Nanobody substitutions against an HMA domain-containing protein

The target is an HMA domain-containing protein from Sphingobacteriaceae: MSDIIMQKFEHVLIFKTSIEDSNCKHKVARVLDQLGTIETWSVDLSDEDYVLRVVSSTLSSDDIMELVHGCGFECEILS

The starting nanobody, numbered sequentially along its chain, is: EVQLVESGGGLVQPGGSLRLSCTASGMISNIRVFGWYRQAPGNQRELAATIYSIGILTYADSVKGRFTISRDKNTVYLQMNSLKPEDTAVYYCHLVILRRGGTYENYWGQGTQVTVSS

Here is the predicted structure of the unmutated complex.
Amino acid sequence: MSDIIMQKFEHVLIFKTSIEDSNCKHKVARVLDQLGTIETWSVDLSDEDYVLRVVSSTLSSDDIMELVHGCGFECEILS
Amino acid sequence: EVQLVESGGGLVQPGGSLRLSCTASGMISNIRVFGWYRQAPGNQRELAATIYSIGILTYADSVKGRFTISRDKNTVYLQMNSLKPEDTAVYYCHLVILRRGGTYENYWGQGTQVTVSS
Repeated sequence: MSDIIMQKFEHVLIFKTSIEDSNCKHKVARVLDQLGTIETWSVDLSDEDYVLRVVSSTLSSDDIMELVHGCGFECEILS
Repeated sequence: EVQLVESGGGLVQPGGSLRLSCTASGMISNIRVFGWYRQAPGNQRELAATIYSIGILTYADSVKGRFTISRDKNTVYLQMNSLKPEDTAVYYCHLVILRRGGTYENYWGQGTQVTVSS
């Protein structure tokens, strides 16, 4: 079997949060946007769970929850 | 249970310095976030500076270069230099703990007043 360099797949991490409006999203952005280890992220402000999606190959769900709690918002894994 | 005790606030002239401290006591384990928020009259509480267990320090843009956050075990410090009247606020200690079983607990201090006035 040839030694194929497996391209790492990005990890999509999904959370239920209390990030309920644009002002809350802006507060979270000030933290998340400075992290080179986060590829992309978004919050669905129209979803009743205010779903946060984070793409990172290096950060864990616990790391993301830590960051969001540090911004003053609730955050739990969405399953 | 967890208690946070803040100290170091007070009245200072513009350009002065203060050092805040906050000590966490009680059932302290697995600290994930330790830092400071502030609230000026008529405003929402805002992040001033915080330390994340993953090694990241964050500062509000308005305090960068003037404030320095540091931590020694269960105590967090905020060195505030070149203070401006705009820094006048109640400063709240913030602690986030991850408990066994995956529950995050948020704790807030009672606040310490910082007043920058001539």

Every structure and every statement about binding here comes from prediction, not from measurement.

The first variant combines T58A in CDR2 with Y104H in CDR3. T58 rests on target V31, while Y104 lies against target M65 and H69 and hydrogen-bonds to the backbone of D62. The pair ranks far lower than the starting design. The complex cannot be modelled with confidence, and either of the smaller side chains could be responsible.

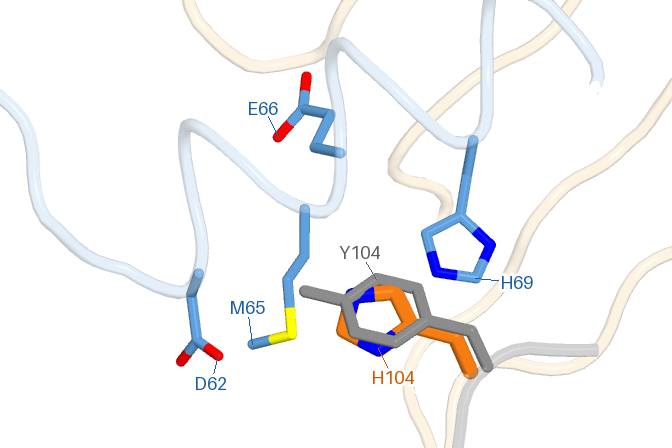
Y104H beside target D62, M65, E66 and H69, with the old side chain in gray, the new one in orange and target residues in blue. Throughout, dashed lines are the polar contacts of just the one model drawn; some don't hold up in repeat predictions, and the text doesn't count them.

Y52F and Y59L come together in CDR2, where Y52 touches target V31, E66, L67 and G70, and Y59 has no steady partner. This variant is predicted to strengthen binding greatly and becomes the baseline. F52 keeps the same neighbors, and binder L59 stays clear of the target. Removing a hydroxyl from a largely nonpolar patch may help, but the two substitutions are not separated.

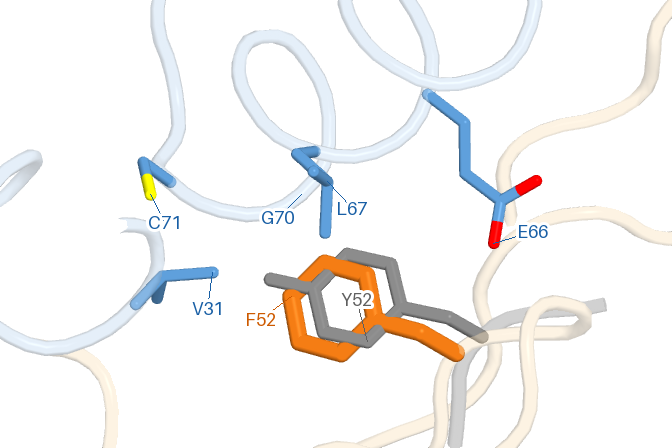
Y52F with target V31, E66, L67, G70 and C71.

Y104R alone replaces the ring that meets target D62, M65 and H69. It is computed to be highly unfavorable, and no reliable pose emerges. Despite the acidic residues nearby, a flexible, charged chain seems a poor substitute for an aromatic face.

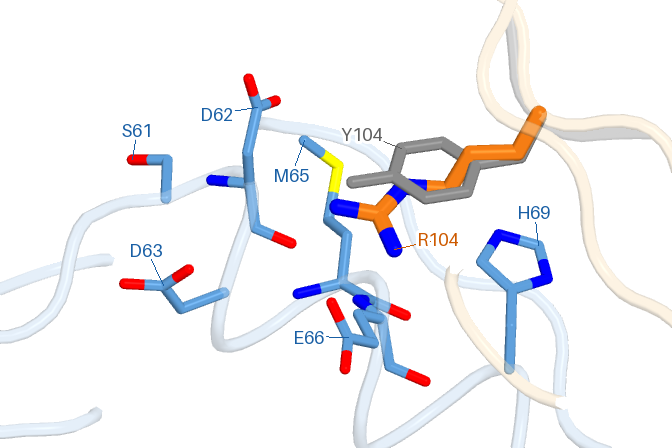
Y104R laid onto the baseline pose, near target D62, M65, E66 and H69.

Next are F52W and T58I. F52 covers the patch around target L67, and in this baseline T58 both touches target V31 and hydrogen-bonds to Q34. The variant ranks far lower. W52 loses target E66, and I58 touches V31 and Q34 without the hydrogen bond. A few contacts form elsewhere, but binder R32 loses its salt bridge to target D63 and binder Y37 its bond to target G70, suggesting that added bulk shifts the interface.

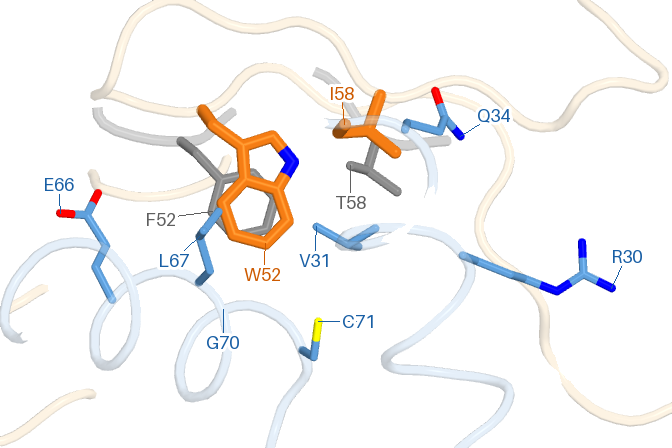
F52W and T58I with target V31, Q34, E66, L67 and G70.

R32K changes the CDR1 residue that forms salt bridges with target D63 and E66, and L59A accompanies it at a position with no steady contact. Together they are predicted to weaken binding. K32 pairs only with E66, and binder I54 leaves target L35. Arginine's broad guanidinium may span the two acids better than lysine can, though L59A could contribute.

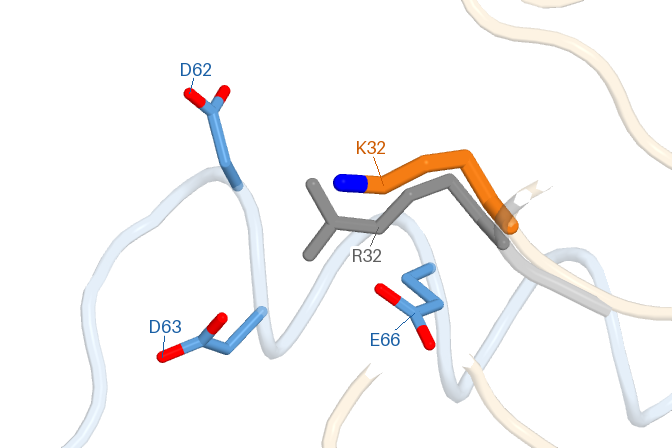
R32K with target D62, D63 and E66.

Y104F removes just the hydroxyl from the ring that lies on target M65 and H69 and bonds to D62. The substitution is computed to be favorable and joins Y52F and Y59L in the baseline. F104 has no hydrogen bond but sits against target D62, M65, E66 and H69. Close fit of the ring against this helix appears to matter more than the polar link.

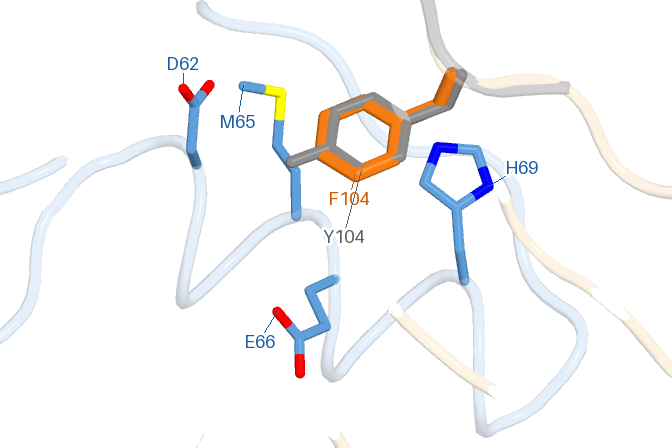
Y104F with target D62, M65, E66 and H69.

R32H and F52A alter both the salt-bridging arginine and the ring over target V31, E66, L67 and G70. Binding is predicted to weaken sharply, with no trustworthy pose. Histidine is shorter and mostly neutral, and alanine leaves the patch uncovered, so either loss might suffice.

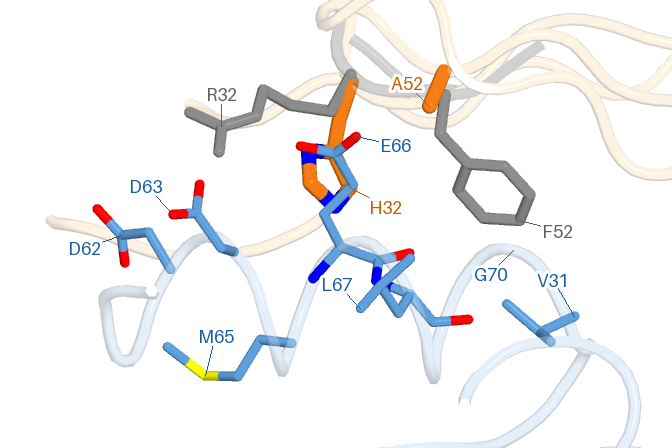
R32H and F52A laid onto the baseline pose, near target V31, D63, E66, L67 and G70.

V33T is paired with S53D. V33, in CDR1, touches target E66 and G70, and S53, in CDR2, hydrogen-bonds to E66 through both backbone and side chain. The combination is computed to be very unfavorable. No dependable complex is found; aspartate could repel E66, while threonine adds polarity to a nonpolar contact.

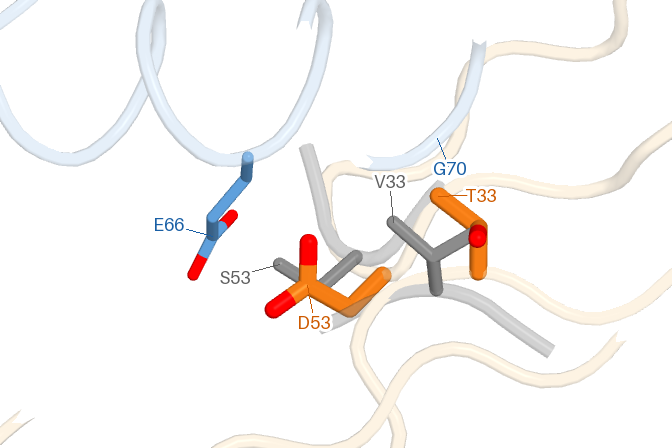
V33T and S53D with target E66 and G70.

F104S puts serine in place of the ring against target D62, M65, E66 and H69. It ranks far below the baseline and yields no confident placement. Serine presumably cannot cover this surface, in keeping with a need for a large, neutral ring.

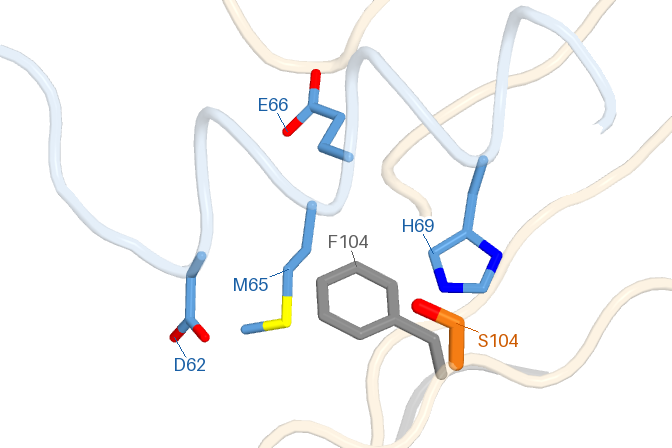
F104S laid onto the baseline pose, near target D62, M65, E66 and H69.

Another variant carries V33Y and I56N, changing the valine beside target E66 and G70 and the CDR2 isoleucine on target L35. A large weakening of binding is predicted, and the pose is unresolved. Tyrosine may be too big so close to the helix, and asparagine is a poor partner for leucine.

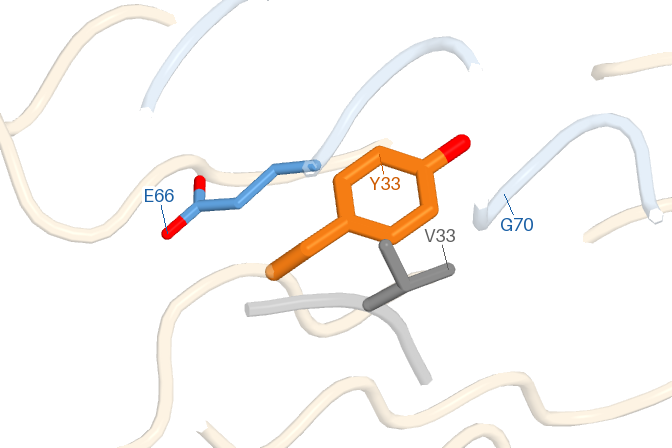
V33Y with target E66 and G70.

L59Q comes with H94L in CDR3. Binder L59 has no steady contact, whereas H94 rests against target G70. The pair ranks much lower. Q59 still has no partner and L94 only grazes G70, while binder F52 loses target V31 and binder T58 its bond to target Q34. These distant losses suggest a shifted fit, which cannot be assigned to one substitution.

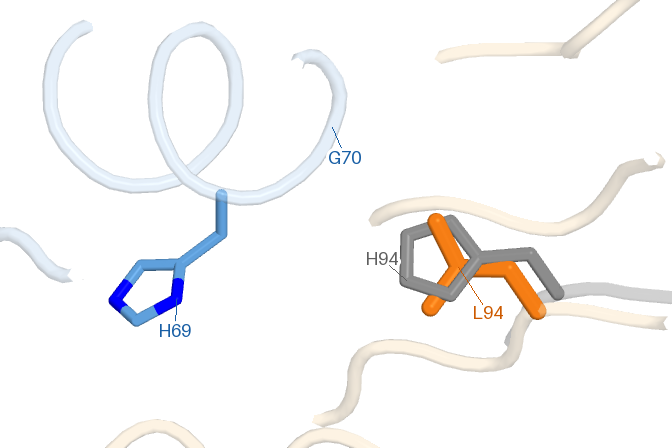
H94L with target H69 and G70.

V33P alone changes the residue touching target E66 and G70. Proline here is computed to be strongly unfavorable. It keeps both contacts and binder R32 gains target D62, but hydrogen bonds vanish from binder Y37, I54 and T58 to target C71, E66 and Q34, respectively. The constrained backbone probably alters how the loops sit.

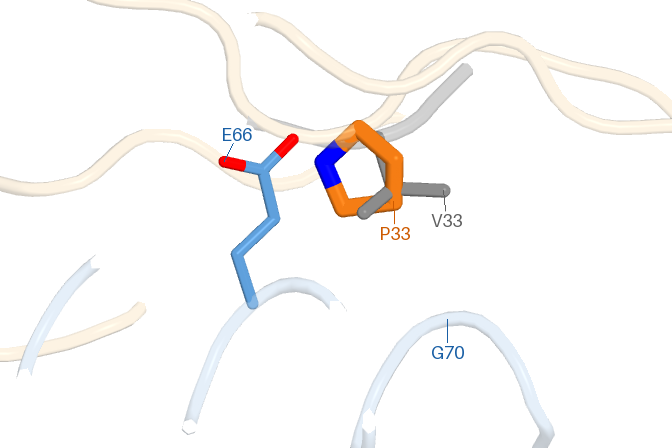
V33P with target E66 and G70.

I54V and T58L both lie in CDR2. I54 touches target L35, D63 and L67 and bonds through its backbone to E66, while T58 meets target V31 and Q34. This variant ranks lower. V54 retains D63 and the backbone bond but reaches neither leucine, and L58 retains only V31. Lost nonpolar contact at 54 is a plausible cause, though it is not isolated.

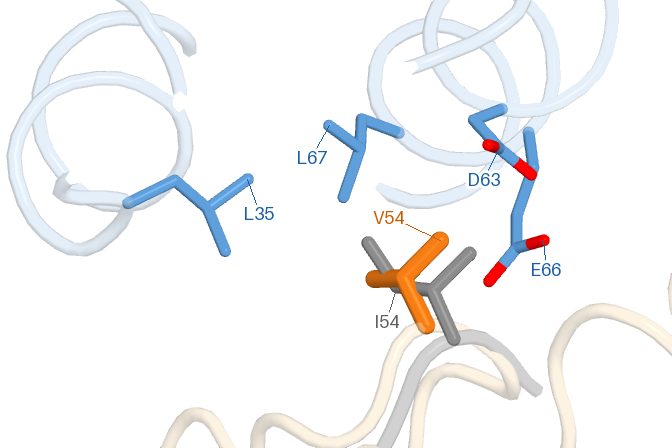
I54V with target L35, D63, E66 and L67.

I56V shortens the side chain on target L35, and V96L lengthens the CDR3 side chain on target H69. The two are predicted to weaken binding considerably. Both contacts persist, yet binder Y37 and T58 lose hydrogen bonds to target C71 and Q34, and binder H94 leaves target G70. The larger leucine may push the surfaces apart, but the contacts do not settle this.

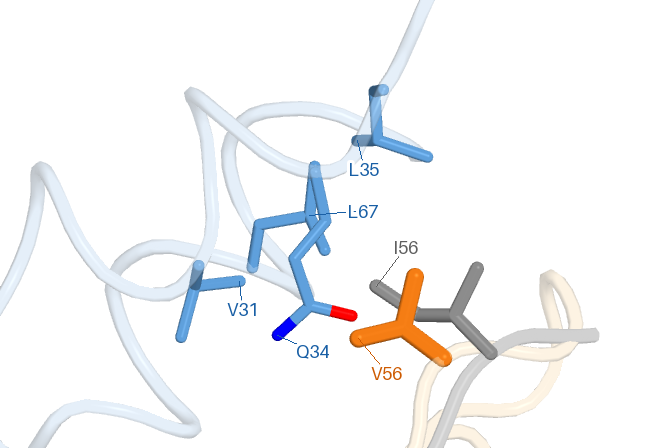
I56V with target V31, Q34, L35 and L67.

S53K replaces the serine that bonds to target E66 through backbone and side chain. The ranking is essentially unchanged, so the baseline keeps serine. K53 preserves the backbone bond without forming a salt bridge, and binder I54 trades target L35 and L67 for target L59 and E66. The serine hydroxyl thus seems dispensable.

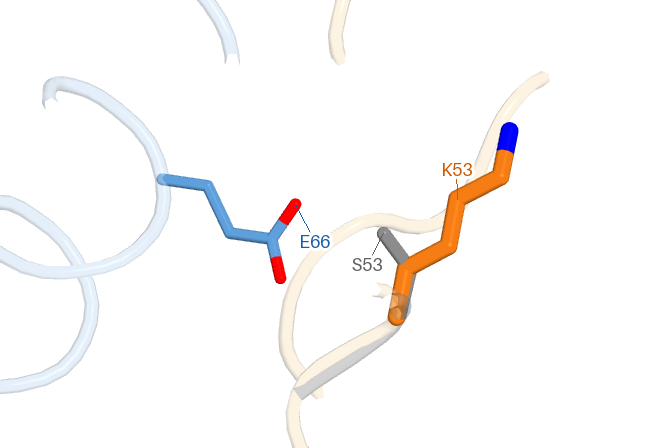
S53K with target E66.

T58A now appears alone, trimming the side chain that touches target V31 and bonds to Q34. It is computed to be about neutral and is not carried forward. A58 only brushes those residues, so their contacts with threonine seem to add little. This points to Y104H as the problem in the first variant, although the baseline has since changed.

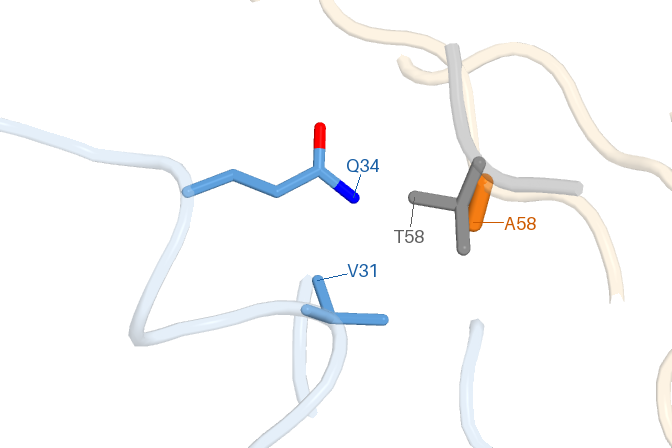
T58A with target V31 and Q34.

V96T swaps a methyl for a hydroxyl on the residue against target H69. The variant ranks far lower. T96 scarcely reaches H69, and binder H94 loses target G70. Since the two side chains are similar in size, the position likely needs nonpolar character.

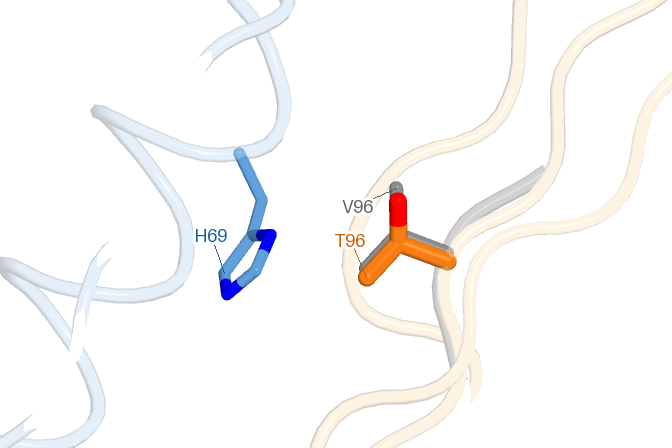
V96T with target H69.

I54P is combined with T58L. I54 supplies contacts to target L35, D63 and L67 and a backbone bond to E66, and T58 adjoins target V31 and Q34. The result is computed to be highly unfavorable, with no credible pose. Proline has no backbone NH to donate and restricts the loop, which may explain why this fares worse than I54V with the same T58L.

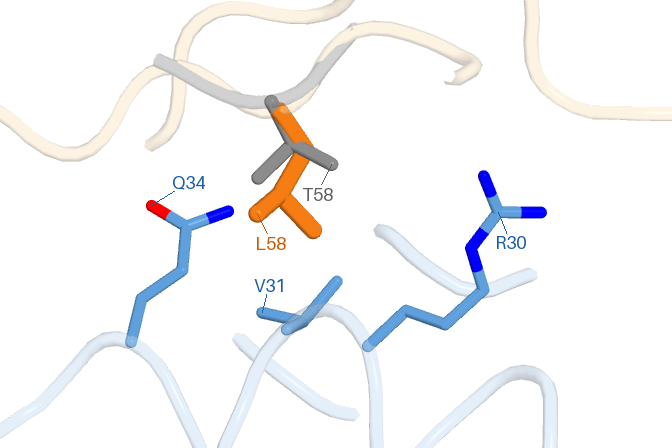
T58L laid onto the baseline pose, near target R30, V31 and Q34.

The best design carries Y52F, Y59L and Y104F, ranks far higher than the start and has a confidently predicted interface: EVQLVESGGGLVQPGGSLRLSCTASGMISNIRVFGWYRQAPGNQRELAATIFSIGILTLADSVKGRFTISRDKNTVYLQMNSLKPEDTAVYYCHLVILRRGGTFENYWGQGTQVTVSS

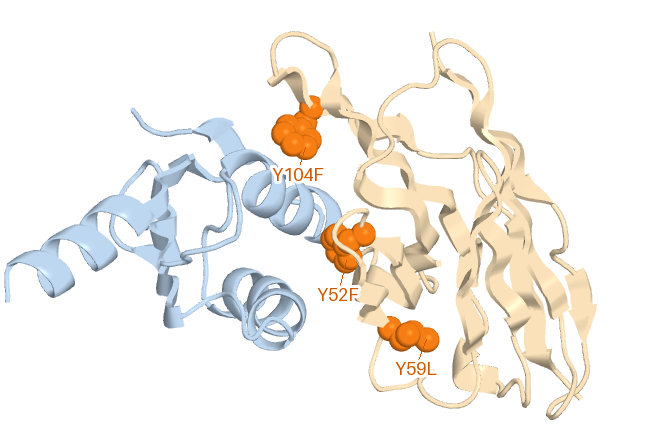
The final complex, with the target in pale blue, the binder in pale orange and side chains that differ from the start as orange spheres.

The predictions favor a binder that covers the target helix from D62 to C71 with aromatic rings and compact nonpolar side chains. Phenylalanine is preferred at binder 104, against target M65 and H69, and the best design also uses it at 52, over target V31 and L67. Valine suits binder 33 and 96, while I54 and I56 reach target L35 and H94 meets target G70. Polar support comes from binder R32 bridging target D63 and E66, the backbones of binder 53 and 54 bonding to target E66, and framework Y37 bonding to the target backbone at G70 to G72.

Lysine at binder 53 and alanine at 58 are each tolerated. The predictions argue against small or charged residues at 104, threonine at 96 and proline at 33. With less certainty, because they appear only in pairs, they also disfavor tryptophan or alanine at 52, shorter side chains at 32 and 54, and an acid at 53 facing target E66.